A phenylalanine sits on a helical face of the target, a HEPN domain-containing protein, with leucines and an isoleucine nearby and polar and charged side chains around them. The binder for this site is a helical minibinder of 80 residues. Every structure and every effect on binding described here comes from computation rather than experiment.

Target sequence: MRRDPKAEGLRWLEQAEADRKGGQLLLEGGSYHLACFIAQQVAEKALKAFLYAQGEEIVTGHSVEALCRWAAEYDLEFEALRPEVAPLDGHYLPARYPNSVPDSIPARIYNRAIAVEALRMADRVLELVRRKLREDI

Starting binder sequence: SDLSPEERERFERSRAFLIELSDDFAEAVIRKGFDDEAEARRINMNFILSYVADFGLPEEYTRRIIDERWEVVKERLAGE

Modelled complex:
């Protein structure tokens, strides 16, 4: 029996919201690379939340850009969002090294401004998904 | 029981990254100053486990590393 799509979407959104709180702690602690990495994860999970809420049974992939394109098949606001948040894909470590883990966290090239911007992009995805999942009351 | 050279390299990189992530996140949580340490440890454990779920490290081993790094970071910060 298939899960309730909206309930599944809300579960994914709840996880994205929890991850966002972790991202804030990392930003406040000066771990800017990790805050950026979490920002990408937040957006990915939020987009998956939307897609599951639309009735998709298996949502795969890690690219925020690709997930926005997929979401846009259901709601064109995601196409408008796509170029604004696609840069988050540069923060996804496993995407650079399929089936591998990076050698270390590249803290030297990340600063607070980069992390703040990444979390702002994630927040834009969260805001849109929250609104869409609440519009179907 | 014998890992290929490639499997051993991936294990070592995953372990190194887990340690680096654990140290960074534990420091962020401890500096935040939660009154309830048990809660702070749960936040730390749950976040890191979720984050490294795809790394292929055994969960029991991963939990042990996270706990060990928490104590190391806690002791280091107490010495500041």
């Amino acid at each position: 029996m298939r899960r309730d799509p909206k309930a599944e979407g809300l579960r994914w959104l709840e996880q994205a919201e929890a991850d966002r709180k972790g991202g804030q702690l990392l930003l406040e602690g000066g771990s800017y690379h990790l805050a950026c990495f979490i920002a990408q994860q937040v957006a990915e999970k939020a987009l998956k939340a939307f897609l599951y809420a639309q009735g998709e049974e298996i949502v795969t992939g890690h690219s925020v850009e690709a997930l926005c394109r997929w979401a846009a098949e259901y709601d064109l606001e995601f196409e408008a969002l796509r170029p604004e948040v696609a840069p988050l894909d540069g923060h996804y470590l496993p995407a650079r090294y399929p089936n591998s883990v990076p050698d270390s966290i590249p803290a030297r090239i990340y600063n607070r401004a980069i992390a703040v911007e990444a979390l702002r992009m994630a927040d834009r995805v969260l805001e849109l998904v929250r609104r869409k999942l609440r519009e179907d009351i | 029981s014998d890992l290929s050279p490639e499997e051993r390299e991936r294990f070592e990189r995953s372990r190194a990254f887990l340690i680096e992530l654990s140290d960074d996140f534990a420091e962020a949580v401890i500096r935040k100053g939660f009154d309830d340490e048990a809660e702070a440890r749960r936040i730390n454990m749950n976040f890191i486990l979720s984050y490294v779920a795809d790394f292929g490290l055994p969960e029991e081993y991963t939990r042990r590393i996270i706990d060990e790094r928490w104590e190391v970071v806690k002791e280091r910060l107490a010495g500041e």

In the starting model, the binder's first helix lays Leu21, Asp24 and Phe25 across target Gly22, Leu26, Ser31 and Leu34, while its Arg13, Phe17 and Glu20 meet the target stretch from Val101 to Ile105. From the second helix, Phe47 and Tyr51 reach target Ile38, and Tyr51 also touches that target phenylalanine, Phe37. Each variant is built on the running best and compared with it.

Bearing leucine in place of Val29, the binder is predicted to bind the target more strongly. This first-helix position only grazes target Leu25 with either side chain, so its own contacts do not explain the gain, although binder Phe47 now also rests against target Asp19. Leu29 is carried forward.

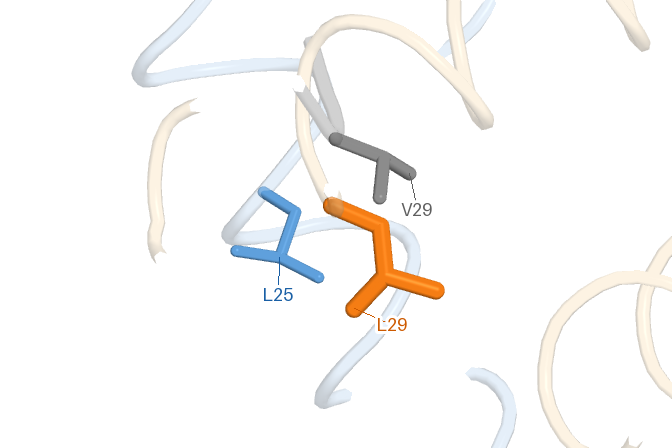
Leucine in place of binder Val29 is shown beside target Leu25, with the old side chain gray, the new one orange and the target blue. Each close-up shows one of several predicted models, with close polar atoms joined by dashes; the discussion ignores those that don't recur across predictions.

In the variant with methionine in place of Phe17 and phenylalanine in place of Leu29, the predicted interaction is greatly weakened. In the running best, binder Phe17 lies against target Leu34 and Phe37, whereas the variant cannot be placed on the target with confidence. Losing the ring at 17 or adding bulk at 29 could be responsible, and neither substitution is kept.

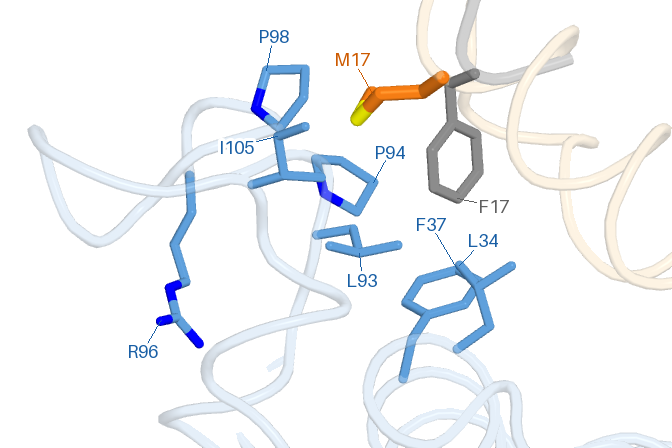
Methionine in place of binder Phe17 is shown among target residues including Leu34, Phe37 and Leu93.

Histidine in place of Asp24, together with lysine in place of Tyr51, leaves the binder's modelled hold on the target much tighter. Like the aspartate, His24 hydrogen-bonds to target Ser31 and rests against Leu34. Lys51 keeps the tyrosine's contacts with target Phe37, Ile38 and Gln41 and adds a salt bridge to Asp19, though it also brings a positive charge near target Lys45. Binder Phe47 loses its contact with Asp19. The gain belongs to the pair, and both are carried forward.

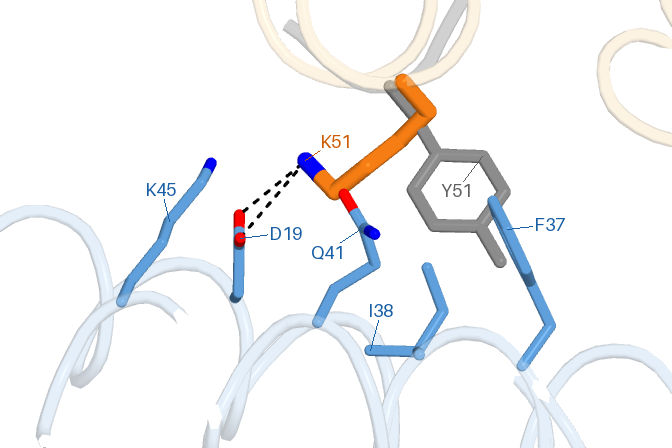
Lysine in place of binder Tyr51 is shown with target Asp19, Phe37, Ile38, Gln41 and Lys45.

If the binder takes on alanine in place of Phe17 and proline in place of Asp54, its engagement is expected to be severely impaired. Alanine cannot reach target Leu34, Phe37 and Leu93 as the ring does, and the binder shifts on the target. Loop residue 54 loses only a glancing contact with target His62, but proline restricts the backbone and may share the blame. The running best stands.

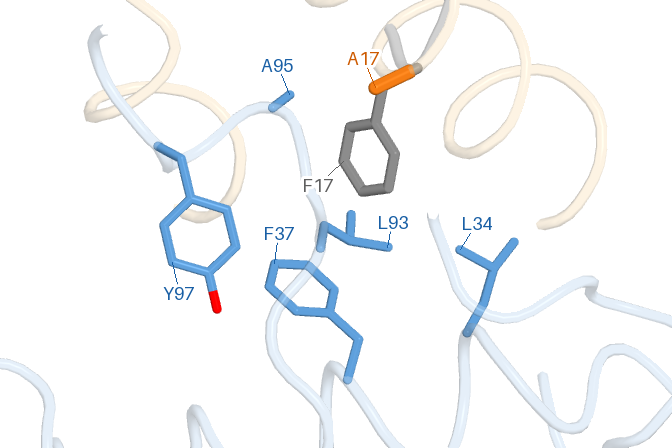
Alanine in place of binder Phe17 is shown with target Leu34, Phe37, Leu93, Ala95 and Tyr97.

For this binder, methionine in place of both Glu20 and His24 is predicted to hinder binding greatly. These first-helix residues hydrogen-bond to target His33 and Ser31, respectively, and the variant yields no reliable bound arrangement. Methionine is a poor hydrogen-bonding partner, which suggests that this edge of the site prefers polar groups. Both substitutions are dropped.

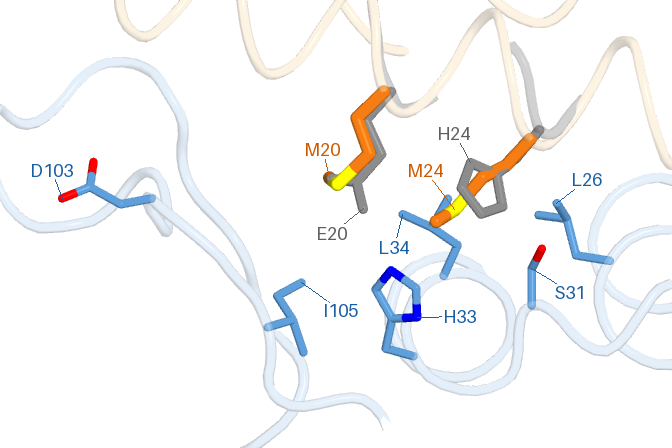
Methionines in place of binder Glu20 and His24 are shown near target Leu26, Ser31, His33 and Leu34.

Bearing alanine in place of Arg13 and aspartate in place of Glu20, the binder is predicted to bind less strongly. Arg13 lies along target Tyr97 and Pro98 and hydrogen-bonds to the proline's backbone, while alanine merely brushes target Val101. The shorter Asp20 keeps the bond to target His33, but binder His24 loses its bond to Ser31. Either substitution could carry the cost, and neither is retained.

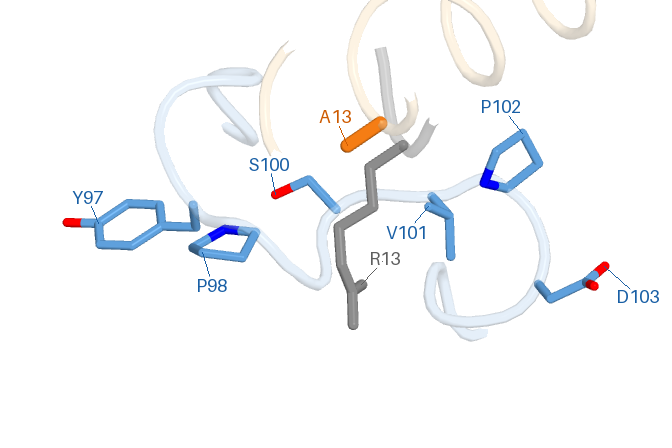
Alanine in place of binder Arg13 is shown near target Tyr97, Pro98 and Val101.

In the variant with valine in place of His24, the computed interaction is greatly weakened. Valine touches target Leu26 and Leu34 but cannot hydrogen-bond to Ser31, and binder Phe47 loses contact with Leu26. Because this substitution comes alone, it shows that position 24 matters in the model, probably because nonpolar contact does not make up for the polar one. His24 stays.

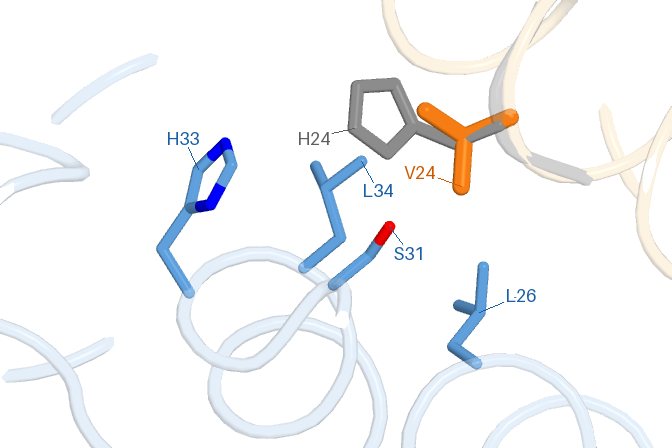
Valine in place of binder His24 is shown with target Leu26, Ser31, His33 and Leu34.

Asparagine in place of Ala16, with tyrosine in place of Lys51, leaves the predicted hold much looser. Position 16, in the first helix, makes no lasting target contact either way. Tyrosine touches the same target residues as lysine but trades the salt bridge to Asp19 for a hydrogen bond, and binder Phe17 loses target Leu93. The bulky, rigid ring may fit less well here, though an indirect effect of Asn16 is possible. The running best is unchanged.

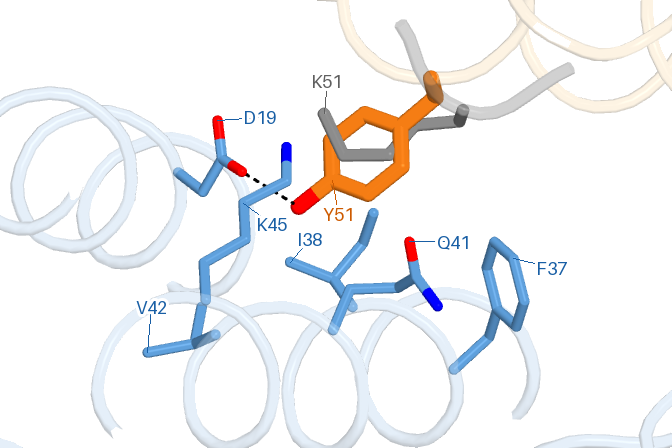
Tyrosine in place of binder Lys51 is shown with target Asp19, Phe37, Ile38, Gln41, Val42 and Lys45.

Leucine in place of Lys51, with alanine in place of Glu60, is expected to enhance the binder's engagement with the target. Leucine still meets target Asp19, Phe37, Ile38 and Gln41, giving up the salt bridge but also removing the charge beside target Lys45. Binder Ser50 gains a hydrogen bond to target Gln15 and binder Phe47 regains Asp19, while binder Phe17 loses Leu93. Aliphatic packing may therefore matter more than charge at 51. Position 60, in the third helix, has no steady partner on the target, but its contribution is not separated out. Both substitutions are carried forward.

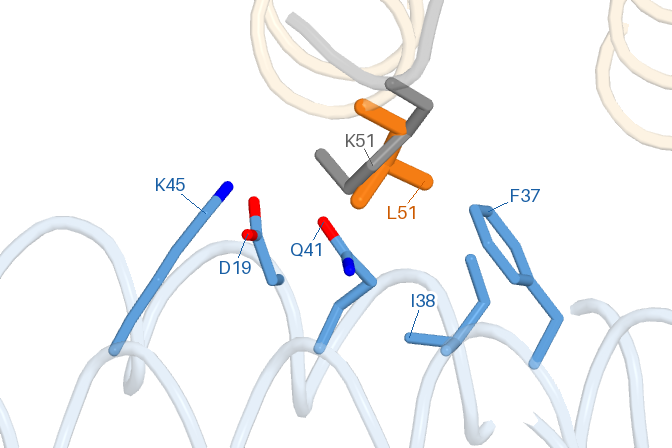
Leucine in place of binder Lys51 is shown with target Asp19, Phe37, Ile38, Gln41 and Lys45.

For this binder, leucine in place of Arg8 with asparagine in place of Ser50 is computed to be roughly binding-neutral. Position 8 stays clear of the target. On the second helix, asparagine keeps serine's side-chain hydrogen bonds to target Asp19 and Lys45, while the bond to Gln15 and a backbone bond to Lys45 disappear at no evident cost. Neither substitution is adopted.

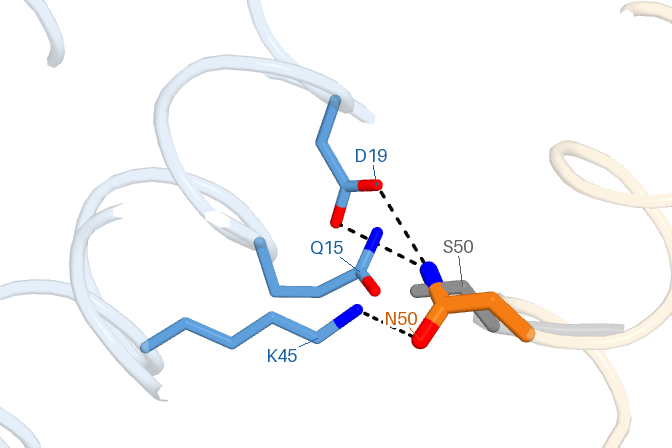
Asparagine in place of binder Ser50 is shown with target Gln15, Asp19 and Lys45.

Bearing tyrosine in place of Phe17 and serine in place of Phe55, the binder is predicted to bind less strongly. Tyrosine keeps target Phe37 but loses Leu34, perhaps because its hydroxyl suits this nonpolar patch poorly. Loop position 55 makes no stable contact in either form, yet its neighbor Asp54 loses a salt bridge to target Arg96. Binder Arg13 gains contact with target Tyr97, but the pair is set aside.

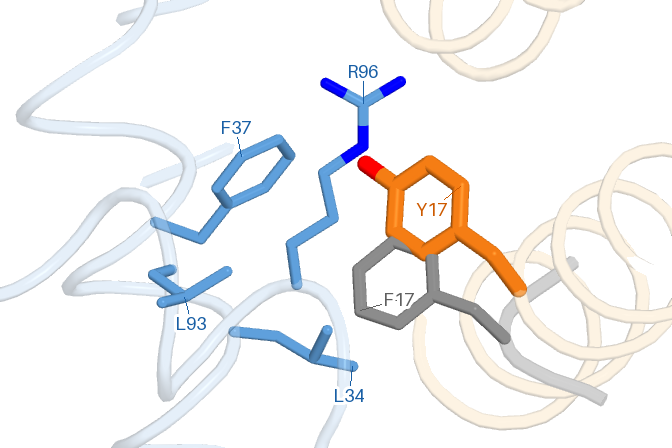
Tyrosine in place of binder Phe17 is shown with target Leu34, Phe37, Leu93 and Arg96.

In the variant with lysine in place of Arg13 and alanine in place of Phe17, the modelled interaction is greatly weakened. No dependable complex emerges. In the running best, Arg13 only skims target Pro98 and Asn99, so removing the ring from target Leu34 and Phe37 seems the likelier cause, though it is not isolated. Arg13 and Phe17 remain.

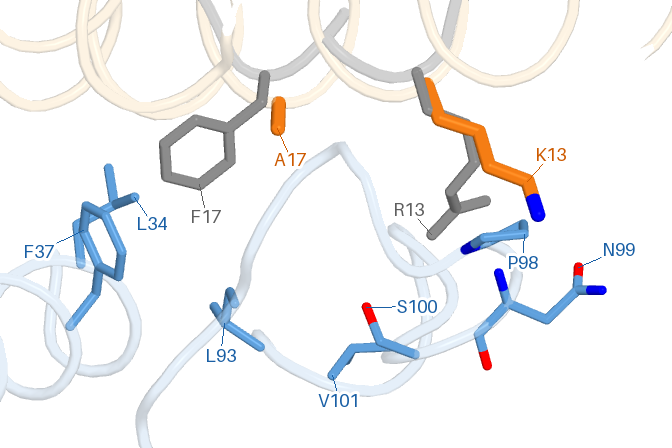
Alanine in place of binder Phe17 and lysine in place of Arg13 are laid onto the earlier design's pose, near target Leu34, Phe37, Pro98 and Asn99.

Serine in place of Glu9 leaves the predicted hold about as it is. This first-helix glutamate only just reaches target Asn99, and serine makes no regular contact. The salt bridge from binder Asp54 to target Arg96 also disappears, suggesting that it contributes little. Glu9 is kept.

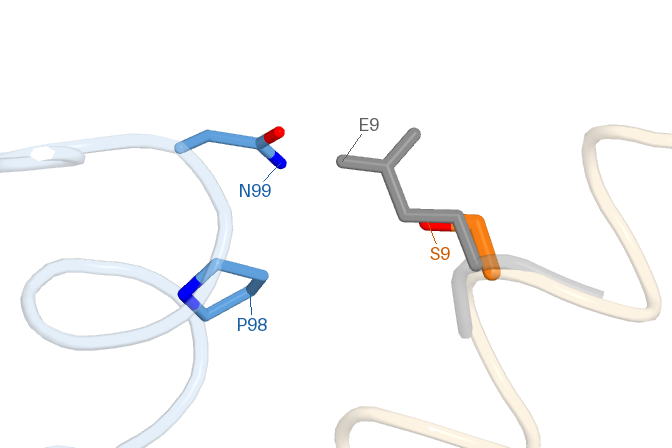
Serine in place of binder Glu9 is shown with target Pro98 and Asn99.

If the binder takes on phenylalanine in place of Tyr61, its engagement is expected to be essentially preserved. Neither ring at this third-helix position engages the target, so removing the hydroxyl takes nothing from the interface. The running best keeps its tyrosine.

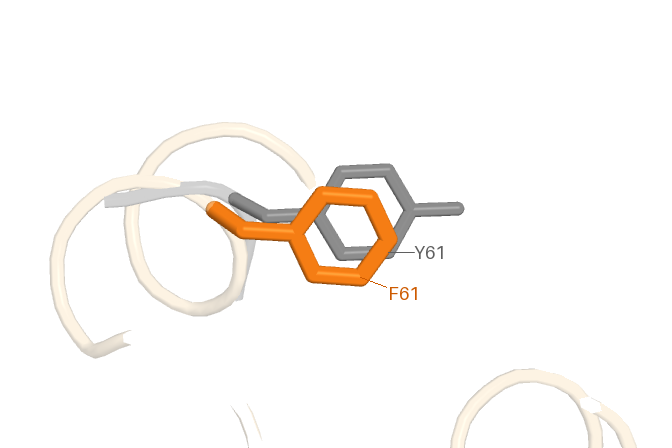
Phenylalanine in place of binder Tyr61 is shown, with no target residue near enough to draw.

For this binder, methionine in place of Glu9 is predicted to be about binding-neutral. As with serine, the faint contact with target Asn99 is lost, so the position appears to tolerate quite different chemistries. The substitution is not carried forward.

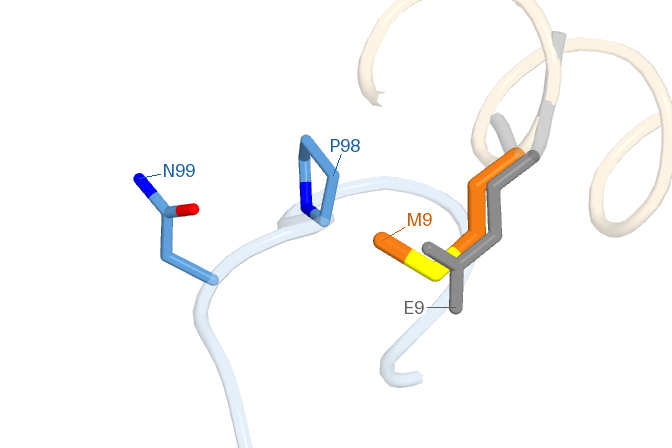
Methionine in place of binder Glu9 is shown with target Pro98 and Asn99.

Bearing leucine in place of Arg10 and alanine in place of Ser50, the binder binds with roughly unchanged predicted strength. Either residue at first-helix position 10 just brushes target Ala95 and Arg96. Alanine loses serine's side-chain hydrogen bonds but still touches target Gln15 and keeps the backbone bond to Lys45, while binder Phe17 regains target Leu93. The hydroxyl seems dispensable, perhaps because water can satisfy the same partners. Neither substitution is taken up.

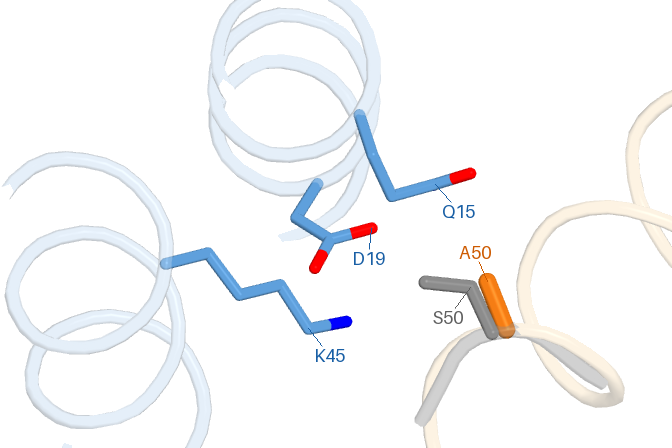
Alanine in place of binder Ser50 is shown with target Gln15, Asp19 and Lys45.

The best design overall carries histidine in place of Asp24, leucine in place of Val29, leucine in place of Tyr51 and alanine in place of Glu60. Its complex is modelled with confidence, and its predicted binding is far stronger than that of the start.

Final binder sequence: SDLSPEERERFERSRAFLIELSDHFAEALIRKGFDDEAEARRINMNFILSLVADFGLPEAYTRRIIDERWEVVKERLAGE

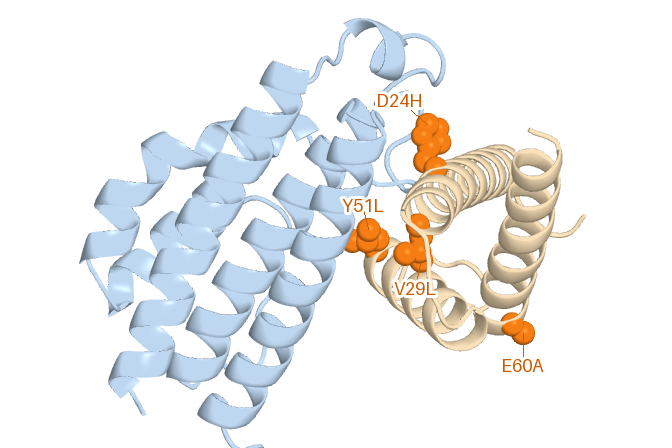
The whole final complex is shown with the target pale blue, the binder pale orange and the side chains that differ from the start as orange spheres.

The predictions favor a binder that covers the target's helical face with nonpolar side chains. From the first helix, Phe17 meets target Leu34 and Phe37, Leu21 meets Leu34, and Phe25 covers Gly22, Leu25 and Leu26. From the second, Phe47 and Leu51 share target Ile38. At binder position 51, the variant with leucine fares better than that with lysine, and lysine better than tyrosine, always alongside another substitution. Leucine is also preferred to valine at 29, for no clear structural reason.

At the edge of the site, the predictions favor polar partners, with binder His24 at target Ser31 and binder Glu20 at target His33. They argue against nonpolar replacements for His24 and against exchanging Phe17, since every variant with methionine, alanine or tyrosine there fares worse, although each carries a second change. Binder positions 8, 9, 10, 50 and 61 tolerate the substitutions tried without predicted gain, so the priority is close nonpolar packing around target Leu34, Phe37 and Ile38, with the hydrogen bond to Ser31 intact.